The target is a bacterial GAF domain-containing protein.

Target sequence: MNRYAELLEEVRGILGRENRAEDKMQGVASLLHDNVEGFDCVAFFLLEPDHRRQLLLGPQAGEGIDPGSLVVGQGICGQVAEHGISIVVDDVTEELNYVTGHPNTRSEMVLPIYRSGQVEAELDINSFRLARFGSDDRMFLEEVCLLLTDQV

Starting minibinder sequence: SKEEQELIQKIADTIREIVAEKDEKKREEKLKELDELAEELNRKFGFEVLKNEIKDGIFSYAFQDPKGTEYSFRMRQ

The predicted pose of the binder on its target:
């Protein structure tokens, strides 16, 4: 069986067992970091419904990130929040609108998570490897975020 | 650039309109508008469309800039 197919079933299990959004996100973050080589920092960001349009660091696993203050439009995460689309960066050193979360990051993928048709959270994965997120990795992470729809 | 980000936003908005549109003729007009926006993004900034597919009720759209950064959208109708 495809390893990602097994992990998707484990994600479904976490979502069925946990009641609180924070516990669901923490369980998924830990699962991804612990089971996928090269997913070195797995974090969720939460969009604060406010007049500042701020992204708040939520549950995470692996090496901790510290992006500082992060707003919509700023960095990869801020662009995902702004447009509501996923972004994959093969080499963060070539990205002009990049905010460093971890000094060893080489590549990054950020995906929006929707609730009631609005982006409410983001899954942010940093890898210490260049070009870590191939087509199979991207499809898997898209499915994870689809499962998280209305769960955050 | 600001213009680049505005075009990406227009594409994202158009995709959401396509997903929500039930009238087949109006959806076709929006798909044409999406193609025009993608052509403008290609002409001005070198982006290329990688995927434009509606299958099993899911719209999948992806495009890439010249340095390999990929933007993607996947939404259920």
């Amino acid at each position: 069986m495809n390893r990602y197919a097994e992990l998707l079933e484990e994600v479904r299990g976490i979502l069925g067992r946990e009641n609180r959004a924070e516990d669901k996100m923490q369980g998924v973050a830990s699962l991804l970091h612990d089971n996928v080589e090269g997913f070195d920092c797995v974090a969720f960001f939460l969009l604060e419904p406010d007049h500042r349009r701020q992204l708040l660091l939520g549950p995470q696993a692996g090496e901790g990130i510290d992006p500082g203050s992060l707003v919509v439009g700023q960095g990869i995460c801020g662009q995902v929040a702004e447009h509501g689309i996923s972004i994959v960066v093969d080499d963060v050193t070539e990205e002009l609108n990049y905010v460093t979360g971890h000094p060893n990051t080489r590549s990054e993928m950020v995906l929006p998570i929707y609730r009631s048709g609005q982006v409410e959270a983001e899954l942010d994965i940093n890898s210490f490897r260049l070009a870590r997120f191939g087509s199979d990795d991207r499809m898997f992470l898209e499915e994870v975020c689809l499962l998280l729809t209305d769960q955050v | 650039s600001k213009e680049e980000q505005e075009l990406i936003q227009k594409i994202a908005d158009t995709i959401r309109e396509i997903v929500a549109e039930k009238d087949e003729k109006k959806r076709e007009e929006k798909l044409k508008e999406l193609d025009e926006l993608a052509e403008e993004l290609n002409r001005k900034f070198g982006f290329e469309v990688l995927k434009n597919e509606i299958k099993d009720g899911i719209f999948s759209y992806a495009f890439q800039d010249p340095k390999g950064t990929e933007y993607s959208f996947r939404m259920r109708q």

Every structure and outcome here is a computed view of the interface, not a lab measurement.

The first variant is Q9E/R16N/E70K. On the binder's first helix, Gln9 and Arg16 hydrogen-bond to the target's His83, while Glu70, on the third strand, forms a salt bridge with the target's Arg138. Carrying these changes, the binder is predicted to bind far worse than the starting sequence. Lys70 keeps the backbone pairing with target Val88 and finds a salt bridge with Asp90, but it puts a positive charge beside Arg138. Binder positions 5 and 9 also lose their hydrogen bonds to His83, so both repulsion and a looser helix may contribute.

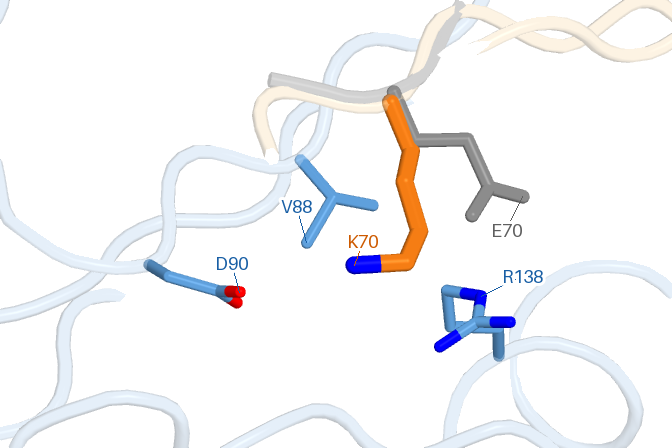
E70K beside target Val88, Asp90 and Arg138, with the old side chain in gray, the new one in orange and target residues in blue. Here and below, any dashes link polar atoms that lie close in one sampled model; a bond that most other predictions lack is treated as absent in the text.

I8A/F73Y/R74Q alters helix residue Ile8, which rests against target His83, and two third-strand residues: Phe73, against target Ile85, and Arg74, which lies on Glu142 and pairs with Glu143. The variant shows much poorer predicted binding. It cannot be placed reliably on the target, so there are no trustworthy contacts to explain the loss.

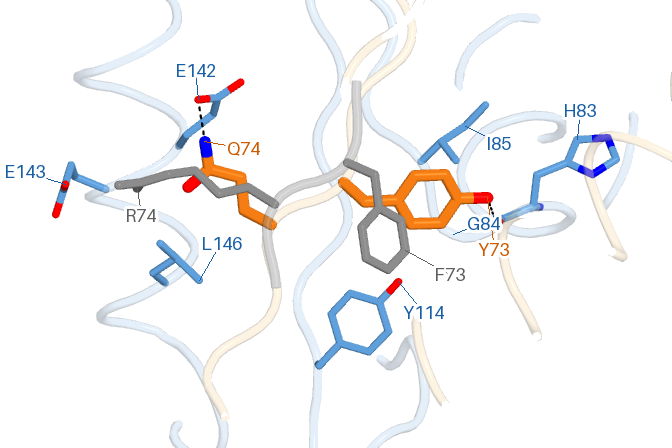
R74Q and F73Y, with target residues including Ile85, Glu142 and Glu143.

R16N/G68A/M75I replaces Arg16, which bonds to the backbone of target His83, along with Gly68, which grazes target Val88 and Asp90, and Met75, which leans on target Tyr114. If these changes are introduced, binding is expected to weaken sharply. Ala68 sits much as the glycine did, but neither Asn16 nor Ile75 keeps a stable contact, perhaps because both have less reach. The salt bridge from binder Lys67 to target Glu95 also goes.

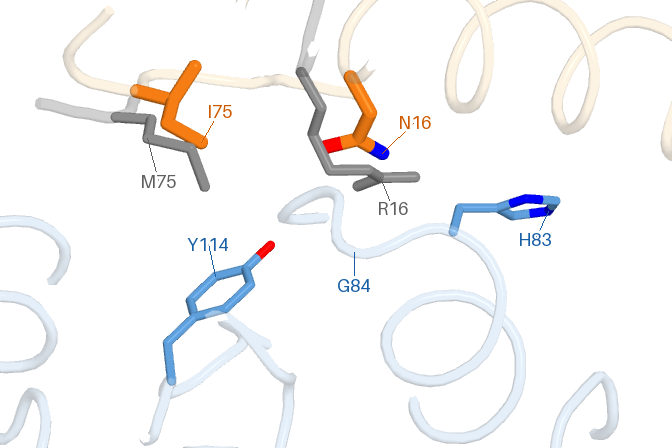
R16N and M75I, with target His83, Gly84 and Tyr114.

In Q5D/K67V/E70M, the outgoing Gln5 hydrogen-bonds to target Gln79 and His83, while loop residue Lys67 and strand residue Glu70 pair with target Glu95 and Arg138, respectively. With these changes, the binder is modelled as binding far worse than the parent sequence, which is still the starting design. Those salt bridges vanish, and Asp5 trades the hydrogen bonds for a position near the target's negative Glu82. A poorer match of charges is a likely cause.

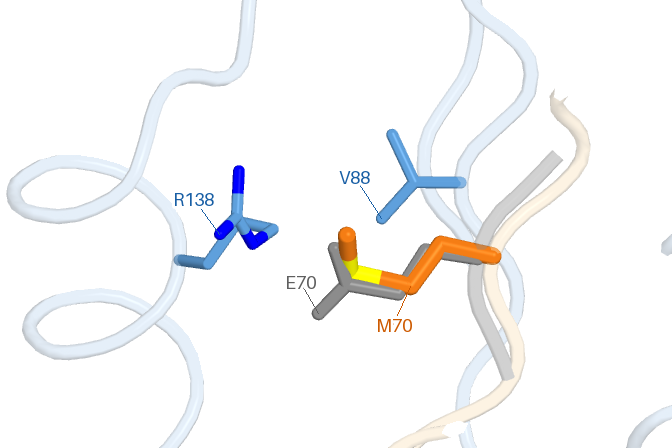
E70M, with target Val88 and Arg138.

A62L/R74A enlarges Ala62, a second-strand residue with no lasting target contact, and trims Arg74, the partner of target Glu142 and Glu143. This variant shows better predicted binding and becomes the parent sequence. Leu62 now lies against target Arg138, and Ala74 still touches Glu142. Leucine may help by covering the hydrocarbon part of the arginine side chain, though neither change is tested alone. The gain comes despite losing the Glu143 salt bridge and bringing binder Lys51 near the positive Arg138.

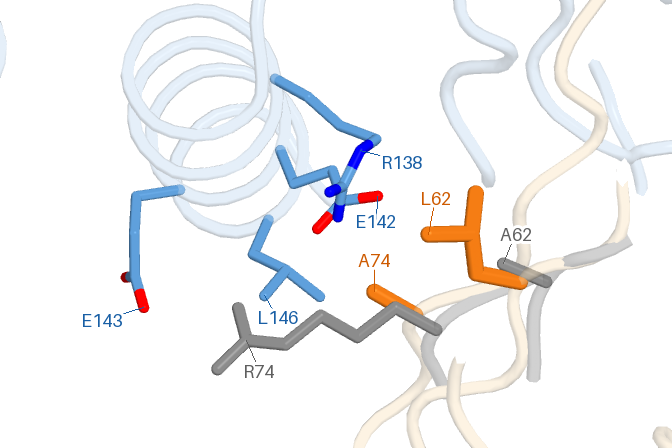
R74A and A62L, with target Arg138, Glu142, Glu143 and Leu146.

Next is S1G/I15Q/M75Q. Ser1 at the binder's tip and Ile15 in its first helix have no regular partners on the target, while Met75 rests on target Tyr114. If the three changes are made, binding is predicted to improve, and all are carried forward. Gln75 stays against Tyr114, Gln15 brushes target Ile85, and binder Arg16 now settles on Tyr114 too. A closer fit around that ring could explain the gain, but no single change can take the credit.

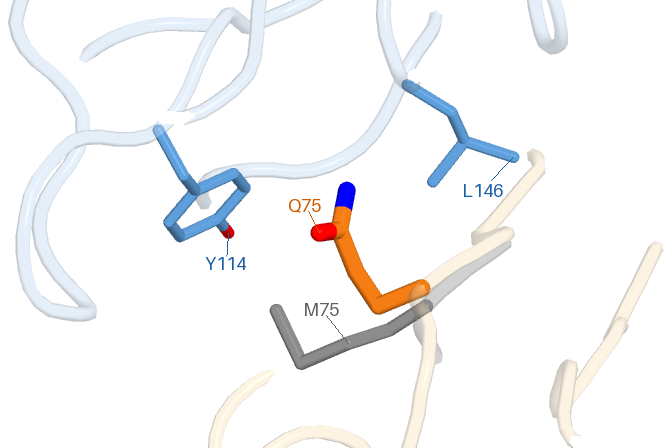
M75Q, with target Tyr114 and Leu146.

A12G removes a methyl group from the first helix, where Ala12 presses on target His83. Carrying A12G, the binder is predicted to bind better than the parent sequence, so the glycine stays. Gly12 only skims target His83 and Ile85, while binder Gln9 gains a hydrogen bond to the backbone of target Glu82 and binder Phe73 leaves Ile85. Glycine usually costs a helix some stability, but here the extra room may let the helix sit more favorably.

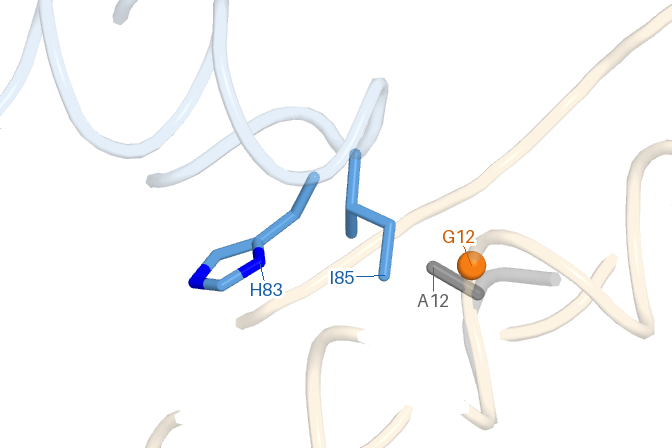
A12G, with target His83 and Ile85.

T69F/S72V swaps two hydroxyl-bearing residues on the third strand for hydrophobic ones. Thr69 hydrogen-bonds to target Glu95, and Ser72 bonds to target Glu142 while pairing its backbone with Ser86. The variant shows far poorer computed binding. No dependable arrangement of the complex emerges. One possible reason is that neither new side chain can donate a hydrogen bond to those glutamates.

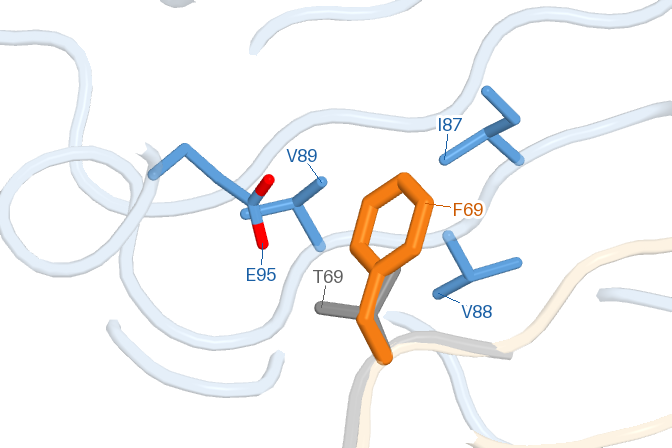
T69F laid onto the parent's pose, with target Ile87, Val88, Val89 and Glu95.

E70D/S72N changes the residues whose backbones pair with target Val88 and Ser86, and whose side chains reach Arg138 and Glu142. If this pair is introduced, modelled binding weakens greatly. Yet Asp70 keeps the salt bridge, Asn72 keeps the bond to Glu142, and the backbone pairing survives. Binder Leu62 does come away from Arg138, which hints at shifted geometry, but the contacts do not fully explain so large a drop.

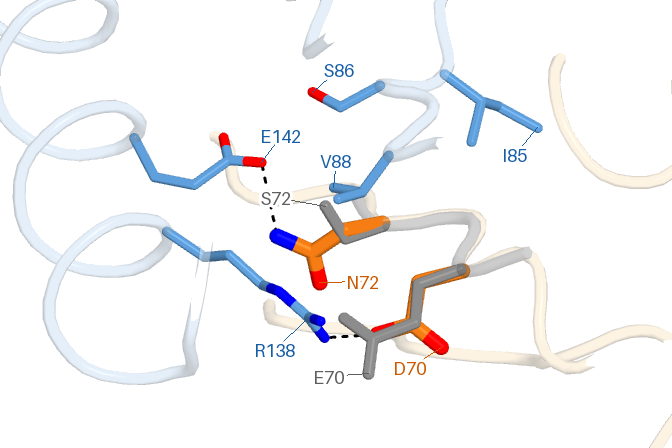
E70D and S72N, with target residues including Ser86, Val88, Arg138 and Glu142.

R16K/A74M/Q75G involves Arg16 and Gln75, both against target Tyr114, and Ala74, against target Glu142. Arg16 also hydrogen-bonds to Tyr114 and the His83 backbone. Carrying these changes, the binder is expected to bind much worse than the parent sequence. Lys16 touches the tyrosine without making those bonds, and Gly75 has no side chain to offer it. Met74 gains contact with target Leu146, but binder Leu62 and Tyr71 lose theirs with Arg138 and Ile85. The thinner support around Tyr114 plausibly contributes.

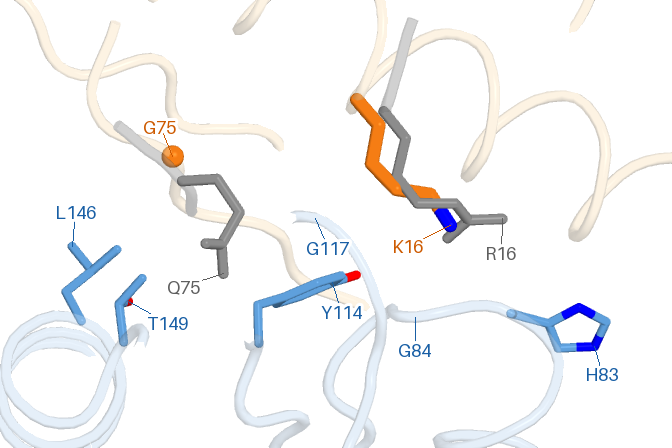
R16K and Q75G, with target residues including His83, Tyr114 and Leu146.

Q5L puts leucine near the start of the first helix, where Gln5 hydrogen-bonds to target Gln79 and His83. The Q5L variant shows much poorer predicted binding. Leucine is similar in size, but its side chain cannot form hydrogen bonds and only grazes those residues. Farther away, binder Gln75 loses target Tyr114 and binder Phe73 regains Ile85. Because the change stands alone, it is good evidence that the glutamine matters, probably through its amide group.

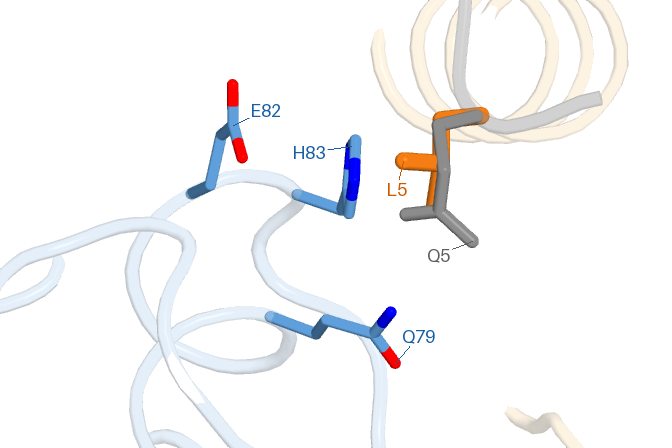
Q5L, with target Gln79, Glu82 and His83.

T69K places a long, positive side chain where Thr69 hydrogen-bonds to target Glu95. If it is introduced, binding is predicted to stay about the same, and the parent sequence keeps its threonine. Lys69 forms a salt bridge with Glu95, bonds to target Gln79 and lies along Ile87 and Val89. Meanwhile binder Lys67 loses its own bridge to Glu95, so one lysine may largely be standing in for the other.

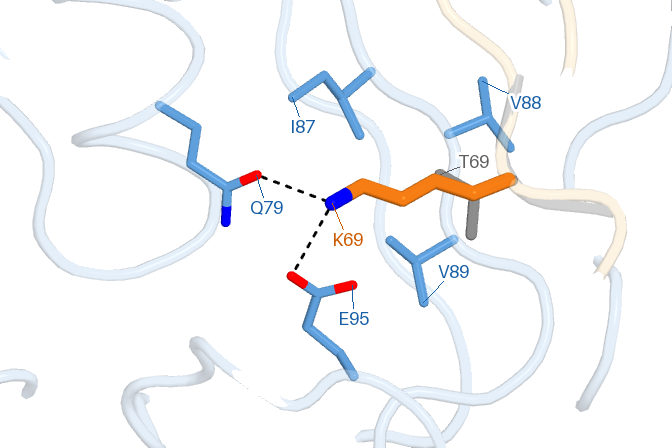
T69K, with target residues including Gln79, Ile87, Val89 and Glu95.

Q15I/E70L restores isoleucine where Gln15 lightly touches target Ile85, and replaces Glu70, the charged partner of target Arg138. With both changes, the binder is computed to bind far worse than the parent sequence. Leu70 keeps the backbone pairing and rests on Arg138, but cannot balance its charge. Binder Gln5 and Gln9 also lose their bonds to target His83. A new salt bridge from binder Arg76 to target Glu143 apparently does not make up for these losses.

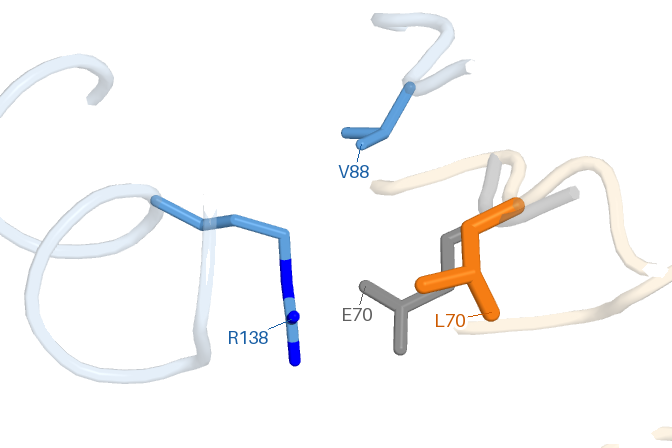
E70L, with target Val88 and Arg138.

D65N neutralizes Asp65, a second-strand residue with no persistent target contact. The variant shows essentially unchanged predicted binding and is not kept. Asn65 also stays clear of the target. The salt bridge between binder Lys67 and target Glu95 disappears, which suggests that this pairing contributes little.

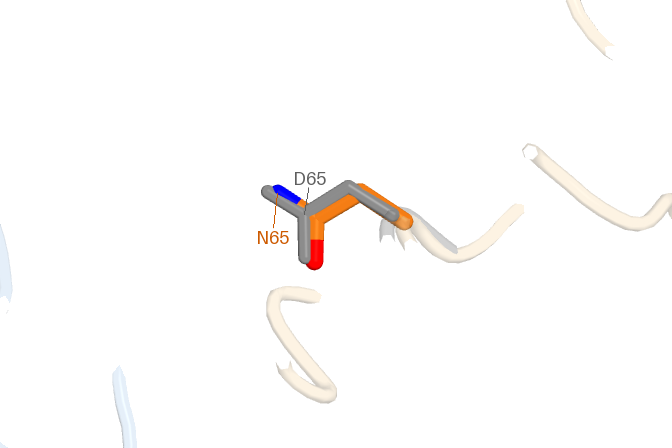
D65N, with no target residue close enough to be drawn.

I11L/Y71E/F73Y combines a helix change with two on the third strand. Ile11 skims target Ile85, Tyr71 lies across target Ile85 and Ile87, and Phe73 brushes target Gly84 and Tyr114. If these changes are introduced, predicted binding falls steeply. The binder's placement becomes uncertain, so any explanation is tentative. A charged glutamate facing the isoleucines is a natural suspect, although F73Y also appeared in an earlier variant that could not be placed.

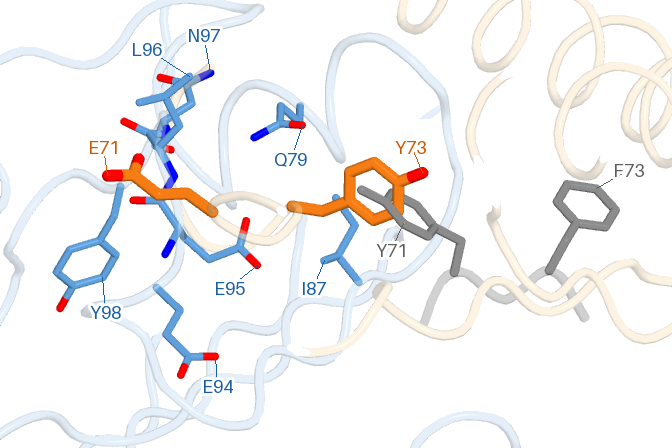
F73Y and Y71E laid onto the parent's pose, with target residues including Gln79, Ile87 and Glu95.

R76Q removes a positive charge near the end of the third strand, where Arg76 makes glancing contact with target Leu146. Carrying R76Q, the binder is predicted to bind like the parent sequence, which stays as it is. Gln76 touches Leu146 just as lightly, consistent with a position on the fringe of the interface.

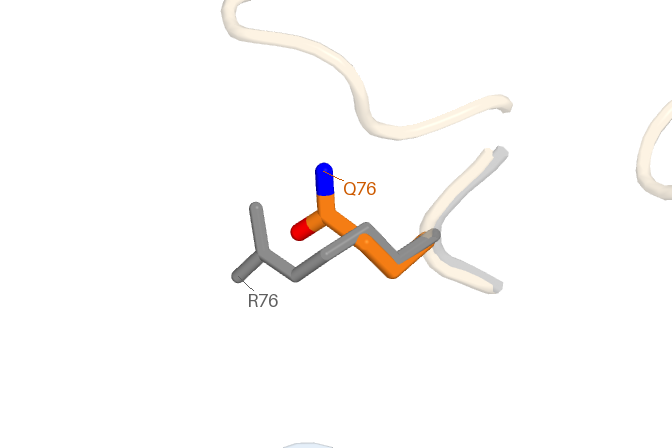
R76Q, with no target residue near enough to appear.

R16Q/F63Y/E70Y changes Arg16, bonded to target His83 and Tyr114, Phe63, resting on target Ile85, and Glu70, paired with target Arg138. The variant shows far poorer modelled binding. Gln16 keeps only the hydrogen bond to Tyr114, and Tyr63 hardly reaches Ile85. Tyr70 holds its backbone pairing and leans on target Val88, but Arg138 loses both the salt bridge and its contact with binder Leu62. The damage is probably spread over several sites.

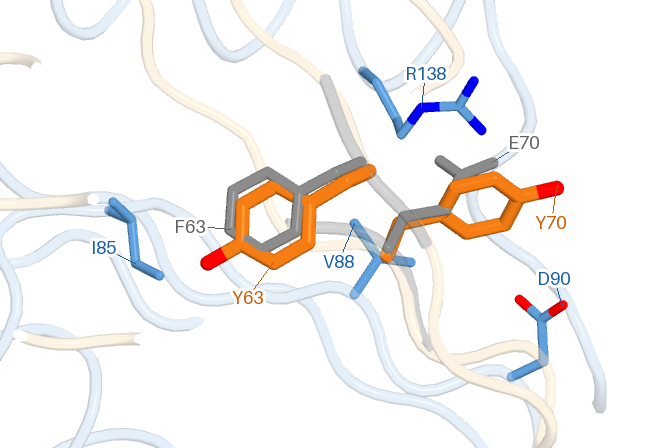
E70Y and F63Y, with target Ile85, Val88, Asp90 and Arg138.

The best design overall carries S1G/A12G/I15Q/A62L/R74A/M75Q. It is predicted to bind far better than the starting sequence, and its interface is modelled with confidence.

Final sequence: GKEEQELIQKIGDTQREIVAEKDEKKREEKLKELDELAEELNRKFGFEVLKNEIKDGIFSYLFQDPKGTEYSFAQRQ

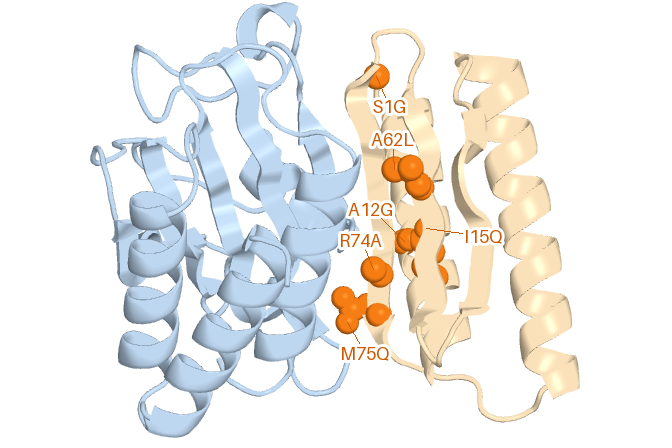
The whole final complex, with the target in pale blue, the binder in pale orange and side chains that differ from the start as orange spheres.

For this target, the predictions favor a binder strand that pairs its backbone with target Ser86 and Val88 through positions 72 and 70. They favor glutamate at 70 and leucine at 62, which together meet the charge and the hydrocarbon surface of target Arg138. Every variant that replaces Glu70 fares much worse, even with aspartate, although each carries other changes too. The best design also keeps Ser72 bonded to target Glu142, and covers the target's Ile85 and Ile87 with the aromatic pair Phe63 and Tyr71.

On the binder's helix, they favor glutamines at 5 and 9 for hydrogen bonding around target His83, with Ile8 alongside and glycine leaving room at 12. Gln5 and Gly12 have the clearest support, since each is tested alone. Arginine at 16 links the target's His83 backbone to Tyr114, and glutamine at 75 adds contact with that ring. Alanine is enough at binder position 74, and there is some freedom elsewhere: asparagine at 65, lysine at 69 and glutamine at 76 are all tolerated.

The predictions argue against leucine at position 5 and, less directly, against like charges facing target Glu82 or Arg138 from positions 5 and 70, a charge at 71, tyrosine at 73, and hydrophobic side chains at both 69 and 72. Similar chemistry is no guarantee either, as the variants containing E70D and R16K suggest that this surface needs the right reach and hydrogen-bond geometry as well as a matching charge.